The target was an Hfq-related domain-containing protein from Microcystis, possibly a single domain of it: MSQFDPGLPSIKQVQSYIQEKREVEIKLSTDDLLVGRILWQDVNCLYLVDHYDKPTLIWQQSLVYLRPKA

The starting binder was an antibody Fv: VH: QVQLQQSGPRLVRPSQTLSLTCAISGDSVDSTGYAWSWIRQSPSRGLEWLGRTFYFPYWNNDYAVSVKSRITVNPDTSRNQFTLQLNSVTPEDTALYYCARSRLFGEGRYFGYWGQGTLVTVSS VL: QSALTQPASVSGSPGQSITISCTGTSSDEVLIDIVSWYQQHPDKAPKVLLYDVSKRPSGVSSRFSGSKSGNTASLTISGLQAEDQADYHCSSTLKSFQKVFGGGTKLTVL

Structure prediction before any mutation:
Amino acid sequence: MSQFDPGLPSIKQVQSYIQEKREVEIKLSTDDLLVGRILWQDVNCLYLVDHYDKPTLIWQQSLVYLRPKA
Amino acid sequence: QVQLQQSGPRLVRPSQTLSLTCAISGDSVDSTGYAWSWIRQSPSRGLEWLGRTFYFPYWNNDYAVSVKSRITVNPDTSRNQFTLQLNSVTPEDTALYYCARSRLFGEGRYFGYWGQGTLVTVSS
Amino acid sequence: QSALTQPASVSGSPGQSITISCTGTSSDEVLIDIVSWYQQHPDKAPKVLLYDVSKRPSGVSSRFSGSKSGNTASLTISGLQAEDQADYHCSSTLKSFQKVFGGGTKLTVL
């Protein structure tokens, strides 16, 4: 398991989405598409809350892509 | 058993900062399942949610777009309370102010407990 | 202009049923599936009646019921009683994560 490096561009980008409370789309390897805002991240996980305040703990290795919603 | 008790001045001059306090009994302001809101009510705008604070996994705030540039909601764990600060007030901020608790996630995210209300008048 | 529209007033006689509507001004913005309803008597804080459109918290009379159709949620009060005379507010969340209230409805019991 790689050490969490907060200086990585990907980590910084997700951190900016967290701080902005940005709505994002997250595609999972299961082909599921999730929409919500990320409350926090760590080395293994993203914590997403959708518009209905339903939380999902997402293991980062299951991500295909993450993008901001307009 | 949860009770919210409000305090603060009832008259504020234009351009000053409106400050109110909501003291909590029967729960903790840093309880991870709940959010702590300020809501105001005026004849012209009805009920308006202003903002909230909550602890999960660290302190977070959400603010209404209409007041985002002027509002701060601060928790105080040592006194088990949270405060509203609204800067640069105008007579349009005259309203009955409430604090309220809601669940943060899951079912039942309504405002279930309310303070008694504080009528704040903004005038010279 | 609120994202949720309610009639300003409704009236009914004791024993009748009345319905108060709460309509989102844009279906893409308002989450109608999570509408809550509050009752407010004069000089009192609001009290929740319904949440998630139709669910009742413990202690709320079954005379209060809720439904939705399209972008409109409805509160129905059956067996109207004098103490039901109050203001009624709907509330929800926008897709922008903003909490919103309708303009309120004054119910008069004749």
């Amino acid at each position: 398991m790689s050490q969490f490096d907060p200086g990585l561009p990907s980590i910084k980008q997700v951190q900016s989405y967290i701080q902005e409370k940005r709505e994002v789309e997250i595609k999972l390897s299961t082909d599921d598409l999730l929409v919500g805002r990320i409350l926090w991240q760590d080395v293994n996980c993203l914590y997403l809350v959708d518009h209905y305040d339903k939380p999902t703990l997402i293991w980062q290795q299951s991500l295909v892509y993450l993008r901001p919603k307009a | 058993q949860v009770q919210l008790q409000q305090s603060g001045p009832r008259l504020v001059r234009p351009s000053q900062t409106l400050s109110l306090t909501c003291a909590i009994s029967g729960d903790s302001v840093d309880s991870t399942g709940y959010a702590w809101s300020w809501i105001r009510q005026s004849p012209s705008r009805g009920l308006e949610w202003l903002g909230r604070t909550f602890y999960f996994p660290y302190w977070n705030n959400d603010y209404a777009v209409s007041v985002k540039s002027r509002i701060t909601v601060n928790p105080d764990t040592s006194r088990n309370q949270f405060t509203l600060q609204l800067n640069s007030v105008t007579p349009e901020d005259t309203a009955l102010y409430y604090c309220a608790r809601s669940r943060l996630f899951g079912e039942g995210r309504y405002f279930g407990y309310w303070g008694q209300g504080t009528l704040v008048t903004v005038s010279s | 202009q609120s994202a949720l529209t309610q009639p300003a007033s409704v009236s009914g006689s004791p024993g009748q049923s009345i319905t108060i509507s709460c309509t989102g001004t844009s279906s893409d913005e308002v989450l109608i599936d999570i509408v809550s309803w509050y009752q407010q008597h004069p000089d009192k804080a609001p009290k929740v009646l319904l949440y998630d459109v139709s669910k009742r918290p413990s202690g709320v009379s079954s005379r209060f019921s809720g439904s939705k159709s399209g972008n409109t949620a409805s509160l129905t009060i059956s067996g109207l009683q004098a103490e039901d005379q109050a203001d009624y507010h709907c509330s929800s969340t926008l897709k922008s994560f903003q909490k919103v209230f309708g303009g309120g409805t004054k119910l008069t019991v004749l």

Residues are numbered sequentially along each chain. Binder residues are marked VH or VL, and unmarked residues belong to the target. All structures and binding effects described here were computed, not measured.

The site combined a largely nonpolar strand surface (Leu39, Trp40, Tyr47 and Val49) with a more polar stretch from Asp50 to Pro55, which included the loop residues His51 and Tyr52. Lys21, Glu23, Arg37 and Lys69 supplied further charges. In the starting complex, CDR-H2 covered the nonpolar surface, CDR-H3 reached from there to Asp53, and the VL loops surrounded His51 and Tyr52. Each design was made from, and compared with, the best one so far, called the reference.

Mutating VH proline 57 to leucine and VH tyrosine 58 to tryptophan was predicted to be very harmful. Both original residues had rested against Trp40, and the tyrosine had hydrogen-bonded to the Leu39 backbone. The design could not be placed reliably on the target. Loss of the proline's rigidity or of the tyrosine's bond may have been responsible.

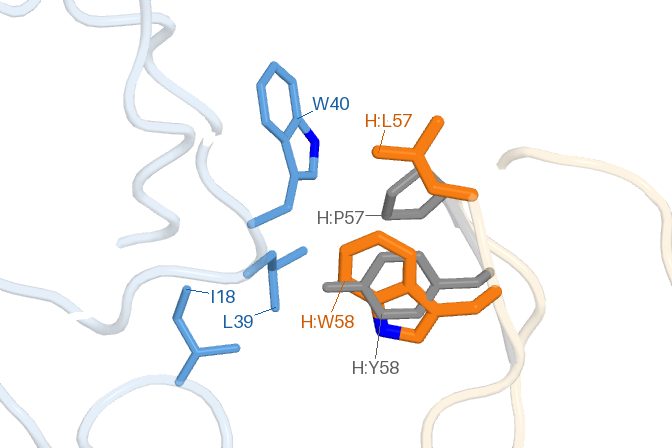
VH proline 57 to leucine and tyrosine 58 to tryptophan near Ile18, Leu39 and Trp40, with old side chains gray, new ones orange and target residues blue. Only one of the repeated predictions is pictured each time, with dashes for its possible hydrogen bonds; the description keeps to bonds found in a majority of the models.

A design with VH proline 57 to glutamate and VL leucine 31 to threonine was computed to be unfavorable. Its binding geometry was uncertain, so the new contacts were unknown. Both mutations put polar groups where nonpolar side chains had met rings (Trp40 for the proline, His51 and Tyr52 for the leucine), which plausibly impaired packing.

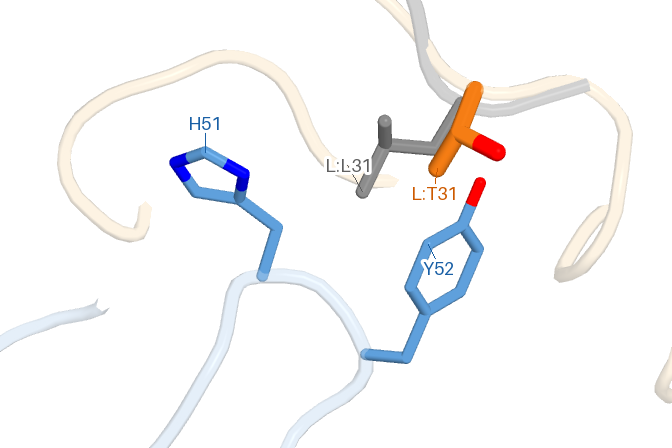
VL leucine 31 to threonine beside His51 and Tyr52, overlaid on the reference pose.

VH phenylalanine 56 to leucine, paired with VL leucine 31 to isoleucine, was predicted to be harmless. VH Leu56 kept Tyr47 but lost Leu39, while VL Ile31 still lay against His51 and Tyr52. Elsewhere, VL Asp33 gained packing with Tyr52, and VH Arg109 lost its salt bridge to Asp53. These nonpolar exchanges brought no net gain and were not kept.

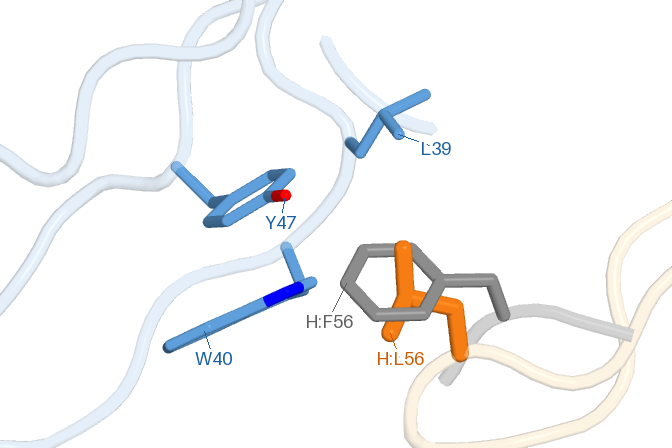
VH phenylalanine 56 to leucine, with Leu39, Trp40 and Tyr47.

Changing VH asparagine 60 to glutamine and VH phenylalanine 105 to methionine was computed to be neutral. VH Asn60 had only grazed Lys21, whereas the longer glutamine leaned on Leu39 and hydrogen-bonded to its backbone. The methionine kept the phenylalanine's contact with Tyr47 but exchanged Val49 and Asp53 for Pro55. Gains and losses may have cancelled, and the reference stood.

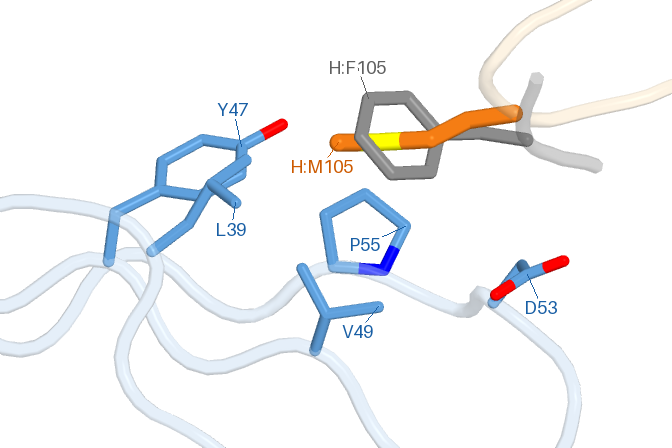
VH phenylalanine 105 to methionine among Tyr47, Val49, Asp53 and Pro55.

The combination of VH arginine 52 to phenylalanine and VH arginine 109 to tryptophan was predicted to be harmful. VH Arg52 had sat near the similarly charged Arg37, while VH Arg109 had formed a salt bridge with Asp53 and a hydrogen bond to the Tyr52 backbone. No dependable pose emerged. Any relief of repulsion was perhaps outweighed by losing the charge pair or by adding two bulky rings.

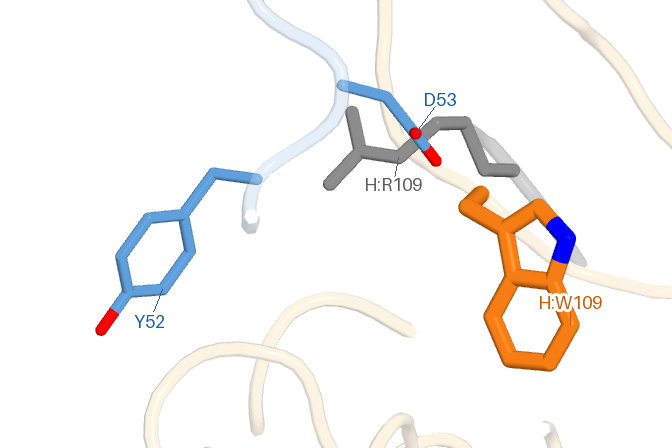
VH arginine 109 to tryptophan near Tyr52 and Asp53, overlaid on the reference pose.

VL leucine 31 to aspartate with VL lysine 95 to arginine was computed to be neutral, and neither was retained. The aspartate gave up His51 but stayed against Tyr52 and hydrogen-bonded to it. The arginine lost the lysine's packing and backbone hydrogen bond with His51 and lay near the positive Lys69. Meanwhile, the salt bridge to Asp53 passed from VH Arg109 to VH Arg52. The new bond to Tyr52 may have offset the losses at His51.

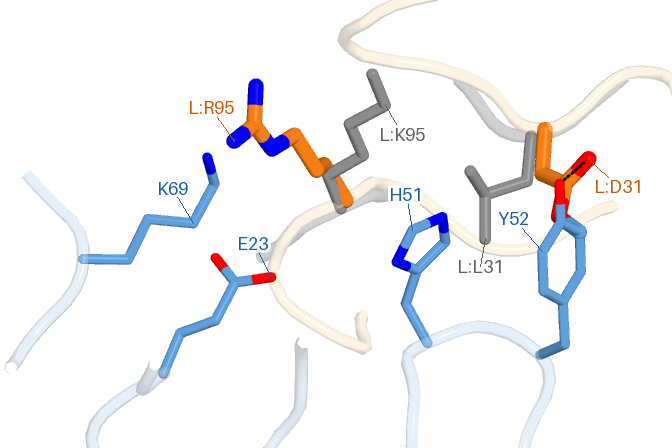
VL leucine 31 to aspartate and lysine 95 to arginine, with Glu23, His51, Tyr52 and Lys69.

Mutating VH arginine 52 to tryptophan and VL lysine 95 to histidine was computed to be unfavorable. This removed the charge near Arg37 and replaced the flexible lysine on His51 with a shorter, mostly uncharged ring. The rings may have fitted poorly, but the modelled complex was too uncertain to show a cause.

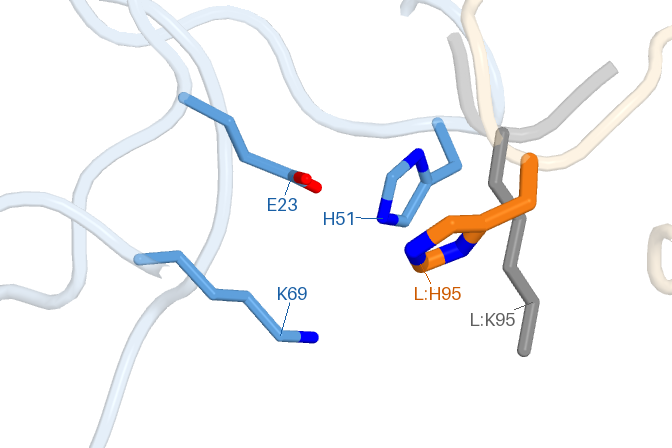
VL lysine 95 to histidine near Glu23, His51 and Lys69.

VH proline 57 to asparagine, together with VH asparagine 61 to serine, was predicted to be harmful. The design had no trustworthy placement. VH Asn61 had bonded to Lys21 through its backbone, which serine could in principle also do, so putting a polar amide in place of the proline on Trp40 seemed the likelier cost, although it was not tested alone.

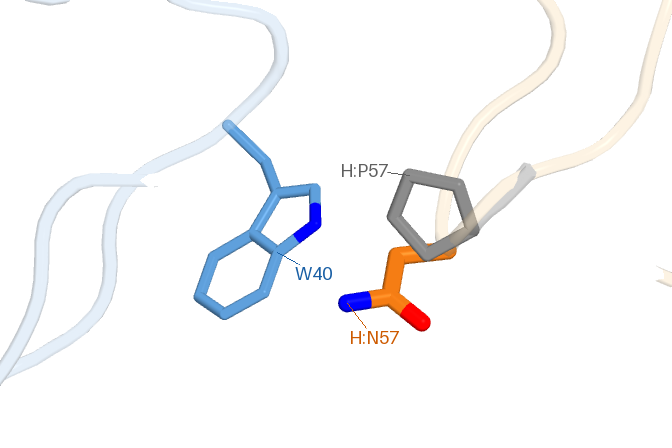
VH proline 57 to asparagine beside Trp40.

A design carrying VH asparagine 61 to glutamine and VL lysine 95 to serine was predicted to be harmless, though it did not displace the reference. Both positions kept their backbone hydrogen bonds, to Lys21 and His51 respectively, and only the lysine's packing against His51 disappeared. Main-chain bonds need no particular side chain, which probably explained the tolerance here.

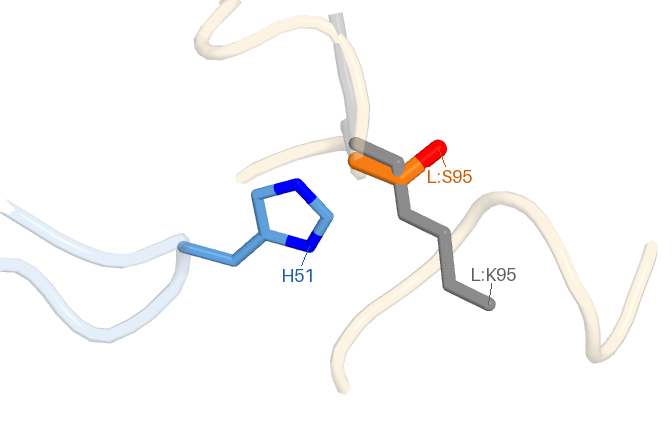
VL lysine 95 to serine beside His51.

VH phenylalanine 56 to methionine with VL lysine 95 to arginine was predicted to be helpful. The methionine held Tyr47 and released Leu39. The arginine no longer packed against His51 as the lysine had, but it kept the backbone bond and formed a salt bridge with Glu23, despite nearby Lys69. Asp53 traded its contacts with VH Arg109 for a salt bridge to VH Arg52 and packing with VH Leu104, and VH Phe105 lost Val49. The Glu23 bridge, absent from the earlier neutral design with this arginine, was a plausible contributor, but neither mutation was isolated. Both entered the new reference.

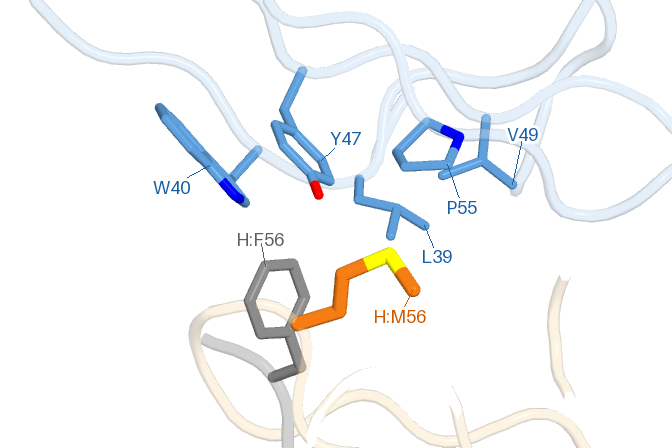
VH phenylalanine 56 to methionine among Leu39, Trp40, Tyr47, Val49 and Pro55.

On that background, VL arginine 95 to serine and VL phenylalanine 97 to leucine were together computed to be strongly unfavorable. Serine could not replace the salt bridge to Glu23, and leucine offered less surface than the ring that had spanned Glu23, Gly36, Arg37 and His51. No reliable complex was obtained. Since serine had been tolerated earlier, trimming both CDR-L3 side chains at once may have been the problem.

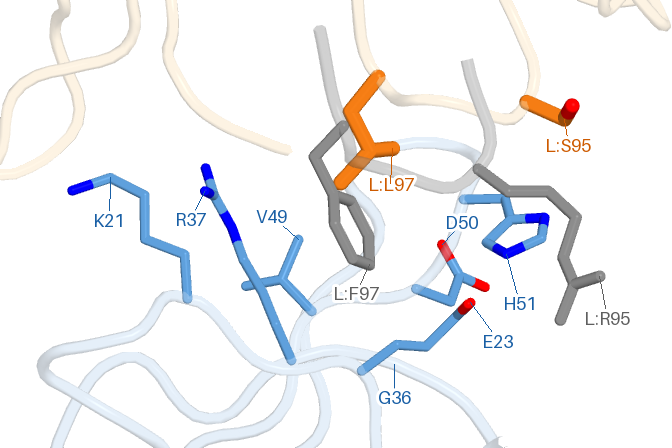
VL arginine 95 to serine and phenylalanine 97 to leucine, with Glu23, Gly36, Arg37 and His51.

Changing VH tyrosine 58 to leucine and VL phenylalanine 97 to glutamine was computed to be favorable. The leucine preserved the contact with Trp40. The glutamine gave up the ring's broad packing but hydrogen-bonded to the Asp50 backbone. Nearby, VL Leu31 gained packing with Tyr52, VL Asp33 a hydrogen bond to Tyr52, and VL Arg95 one to His51. Better seating of VL around this loop may have explained the gain, and the design became the reference.

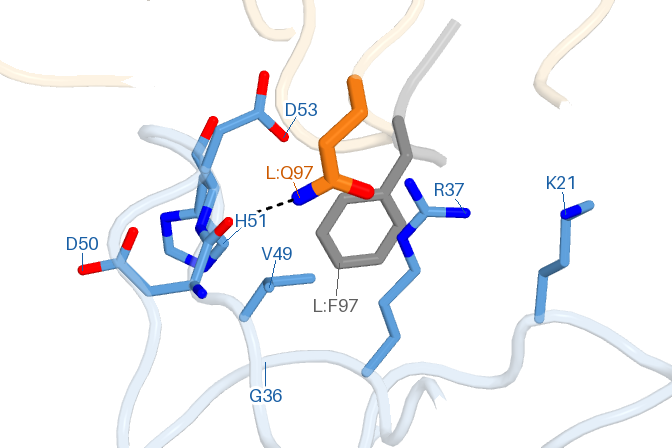
VL phenylalanine 97 to glutamine near Gly36, Arg37, Asp50 and His51.

VL leucine 31 to phenylalanine, combined with VL arginine 95 to lysine, was predicted to be very harmful. The leucine had fitted against His51 and Tyr52, and the arginine had engaged both Glu23 and His51. The new contacts could not be established. Lysine keeps the charge but cannot spread hydrogen bonds as widely as arginine, and the phenyl ring may have crowded the target loop.

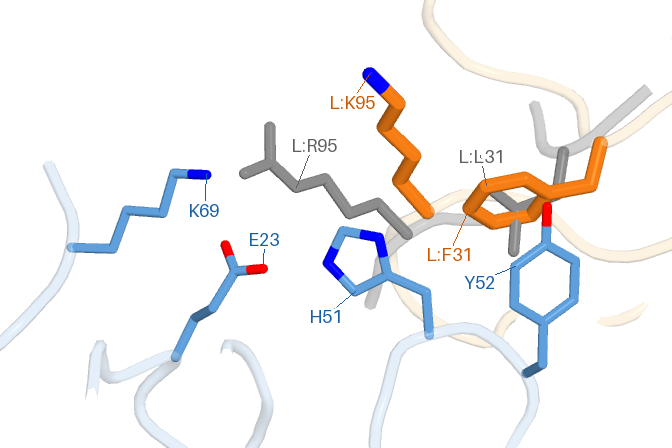
VL leucine 31 to phenylalanine and arginine 95 to lysine, with Glu23, His51, Tyr52 and Lys69.

A design with VH threonine 32 to serine and VL glutamine 97 to tryptophan was predicted to be helpful. Neither residue at VH 32 made a persistent target contact. The tryptophan kept the hydrogen bond to the Asp50 backbone while lying across Glu23, Gly36, Arg37, Asp50 and His51, and VH Arg109 gained packing with Tyr52. An indole offers both a broad face, like phenylalanine, and a hydrogen-bond donor, like glutamine. That was a plausible explanation, although an indirect effect of the serine could not be excluded. Both mutations were carried forward.

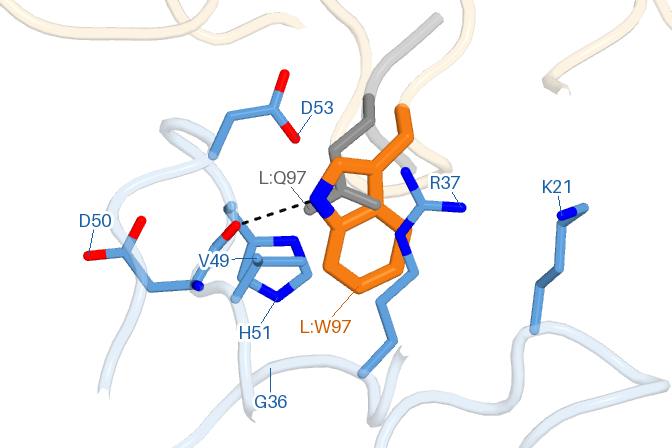
VL glutamine 97 to tryptophan near Gly36, Arg37, Asp50 and His51.

Mutating VH arginine 52 to methionine and VL aspartate 33 to serine was computed to be strongly unfavorable. The methionine made no lasting target contact, so the salt bridge to Asp53 vanished along with the repulsion from Arg37. The serine only brushed Tyr52, to which the aspartate had hydrogen-bonded. Together, the two polar interactions appeared to be worth more than relief of the charge conflict.

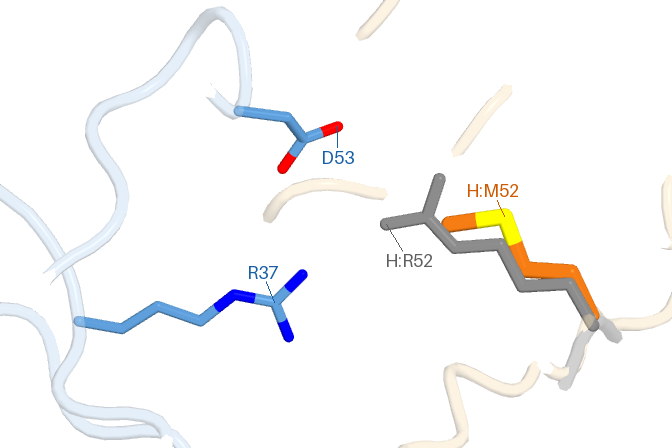
VH arginine 52 to methionine, with Arg37 and Asp53.

VL arginine 95 to lysine with VL tryptophan 97 to tyrosine was predicted to be harmful. The lysine retained packing and the backbone bond with His51 but lost the side-chain bond to it and the Glu23 salt bridge. The tyrosine hydrogen-bonded to Glu23 and kept much of the packing, yet lost Gly36 and the bond to the Asp50 backbone. VH Arg109 also ceased to pack against Tyr52. The new bond apparently did not compensate.

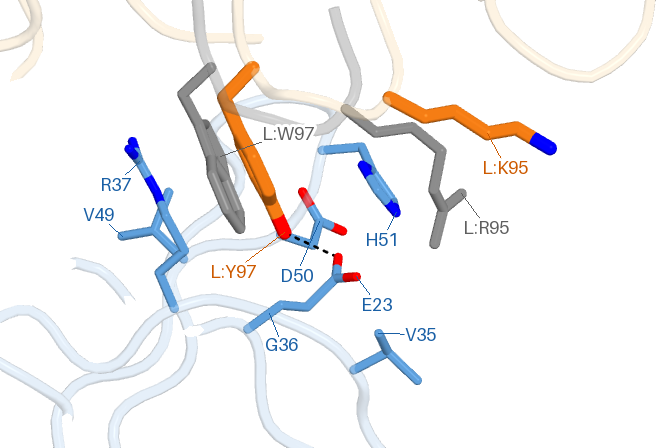
VL arginine 95 to lysine and tryptophan 97 to tyrosine among Glu23, Gly36, Arg37, Asp50 and His51.

The pairing of VH phenylalanine 105 to tyrosine and VL tryptophan 97 to phenylalanine was computed to be unfavorable. The tyrosine touched Asp53, Lys54 and Pro55 just as its predecessor had. VL Phe97, lacking a side-chain donor, lost both the hydrogen bond and the packing with Asp50. Packing of VL Leu31 against Tyr52 and VL Arg95 against His51 also lapsed, although VH Pro57 gained Tyr47. The losses pointed to the VL mutation without isolating it.

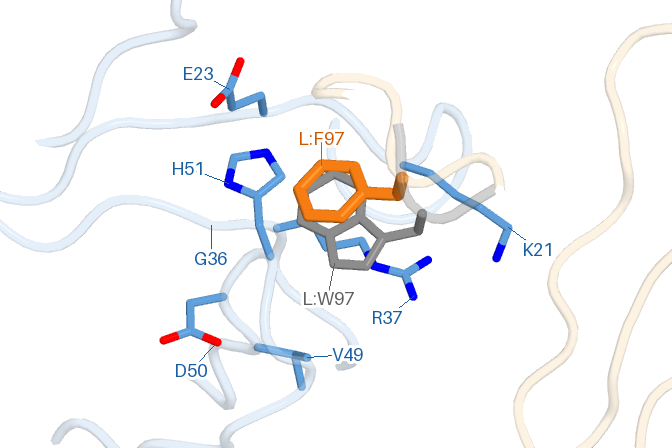
VL tryptophan 97 to phenylalanine near Glu23, Gly36, Arg37, Asp50 and His51.

VH proline 57 to leucine with VH leucine 104 to tyrosine was predicted to be very harmful. VH Leu57 kept Trp40 and added Tyr47, while VH 104 stayed at the margin of Tyr52 and Asp53. VH Met56 gained Val49, but VH Asn60 lost Leu39 and VH Phe105 lost Asp53. These modest shifts did not explain so large a penalty, which might instead have reflected a role for proline in shaping CDR-H2.

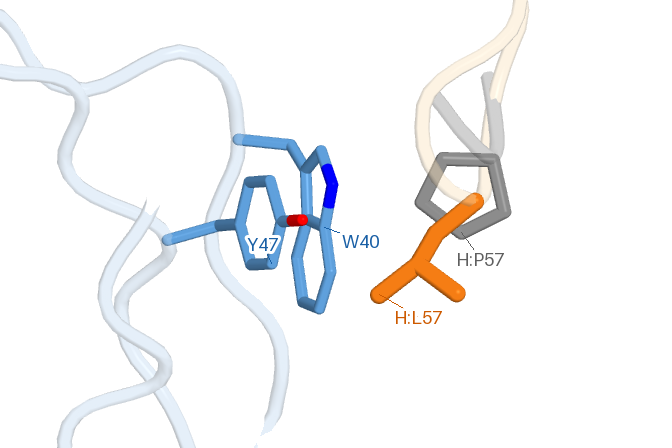
VH proline 57 to leucine beside Trp40 and Tyr47.

The best design overall differed from the start by VH Ser32, Met56 and Leu58 and VL Arg95 and Trp97. It was computed to be far more favorable than the starting Fv, with moderate confidence in the predicted interface. Its sequence was: VH: QVQLQQSGPRLVRPSQTLSLTCAISGDSVDSSGYAWSWIRQSPSRGLEWLGRTFYMPLWNNDYAVSVKSRITVNPDTSRNQFTLQLNSVTPEDTALYYCARSRLFGEGRYFGYWGQGTLVTVSS VL: QSALTQPASVSGSPGQSITISCTGTSSDEVLIDIVSWYQQHPDKAPKVLLYDVSKRPSGVSSRFSGSKSGNTASLTISGLQAEDQADYHCSSTLRSWQKVFGGGTKLTVL

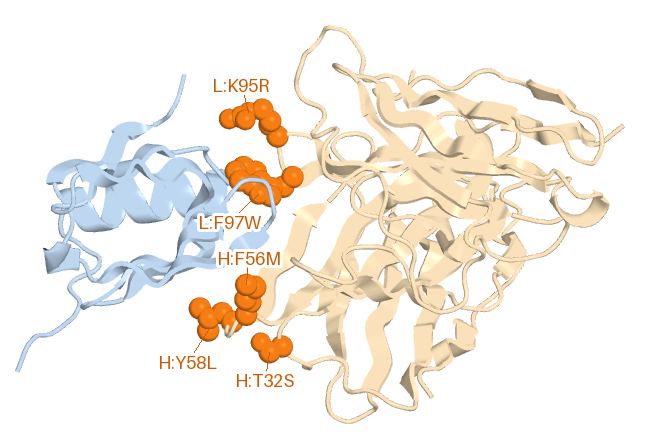
The final complex, with the target pale blue, the binder pale orange and side chains that differ from the start as orange spheres.

Taken together, the predictions favored a binder that surrounded Asp50 to Asp53 with both packing and polar bonds, although mutations always came in pairs and single-position preferences remained inferences. VL 97 was best served by tryptophan, a broad ring able to bond to the Asp50 backbone, and VL 95 by an arginine reaching Glu23 and His51. Tyr52 was held by VL Leu31, VL Asp33, VL Ile34 and VH Arg109. Complementary charges completed the polar side, with VH Arg52 and VL Lys99 meeting Asp53, and VH Asp62 meeting Lys21 and Arg37. Along the strands, the predictions favored nonpolar side chains: VH Met56 on Tyr47, VH Pro57 and Leu58 on Trp40, and VH Phe105 on Asp53 to Pro55. They disfavored every design that replaced VH Pro57 or removed the charge of VH Arg52, as well as those that gave up VL Arg95 or VL Trp97 once these were in place.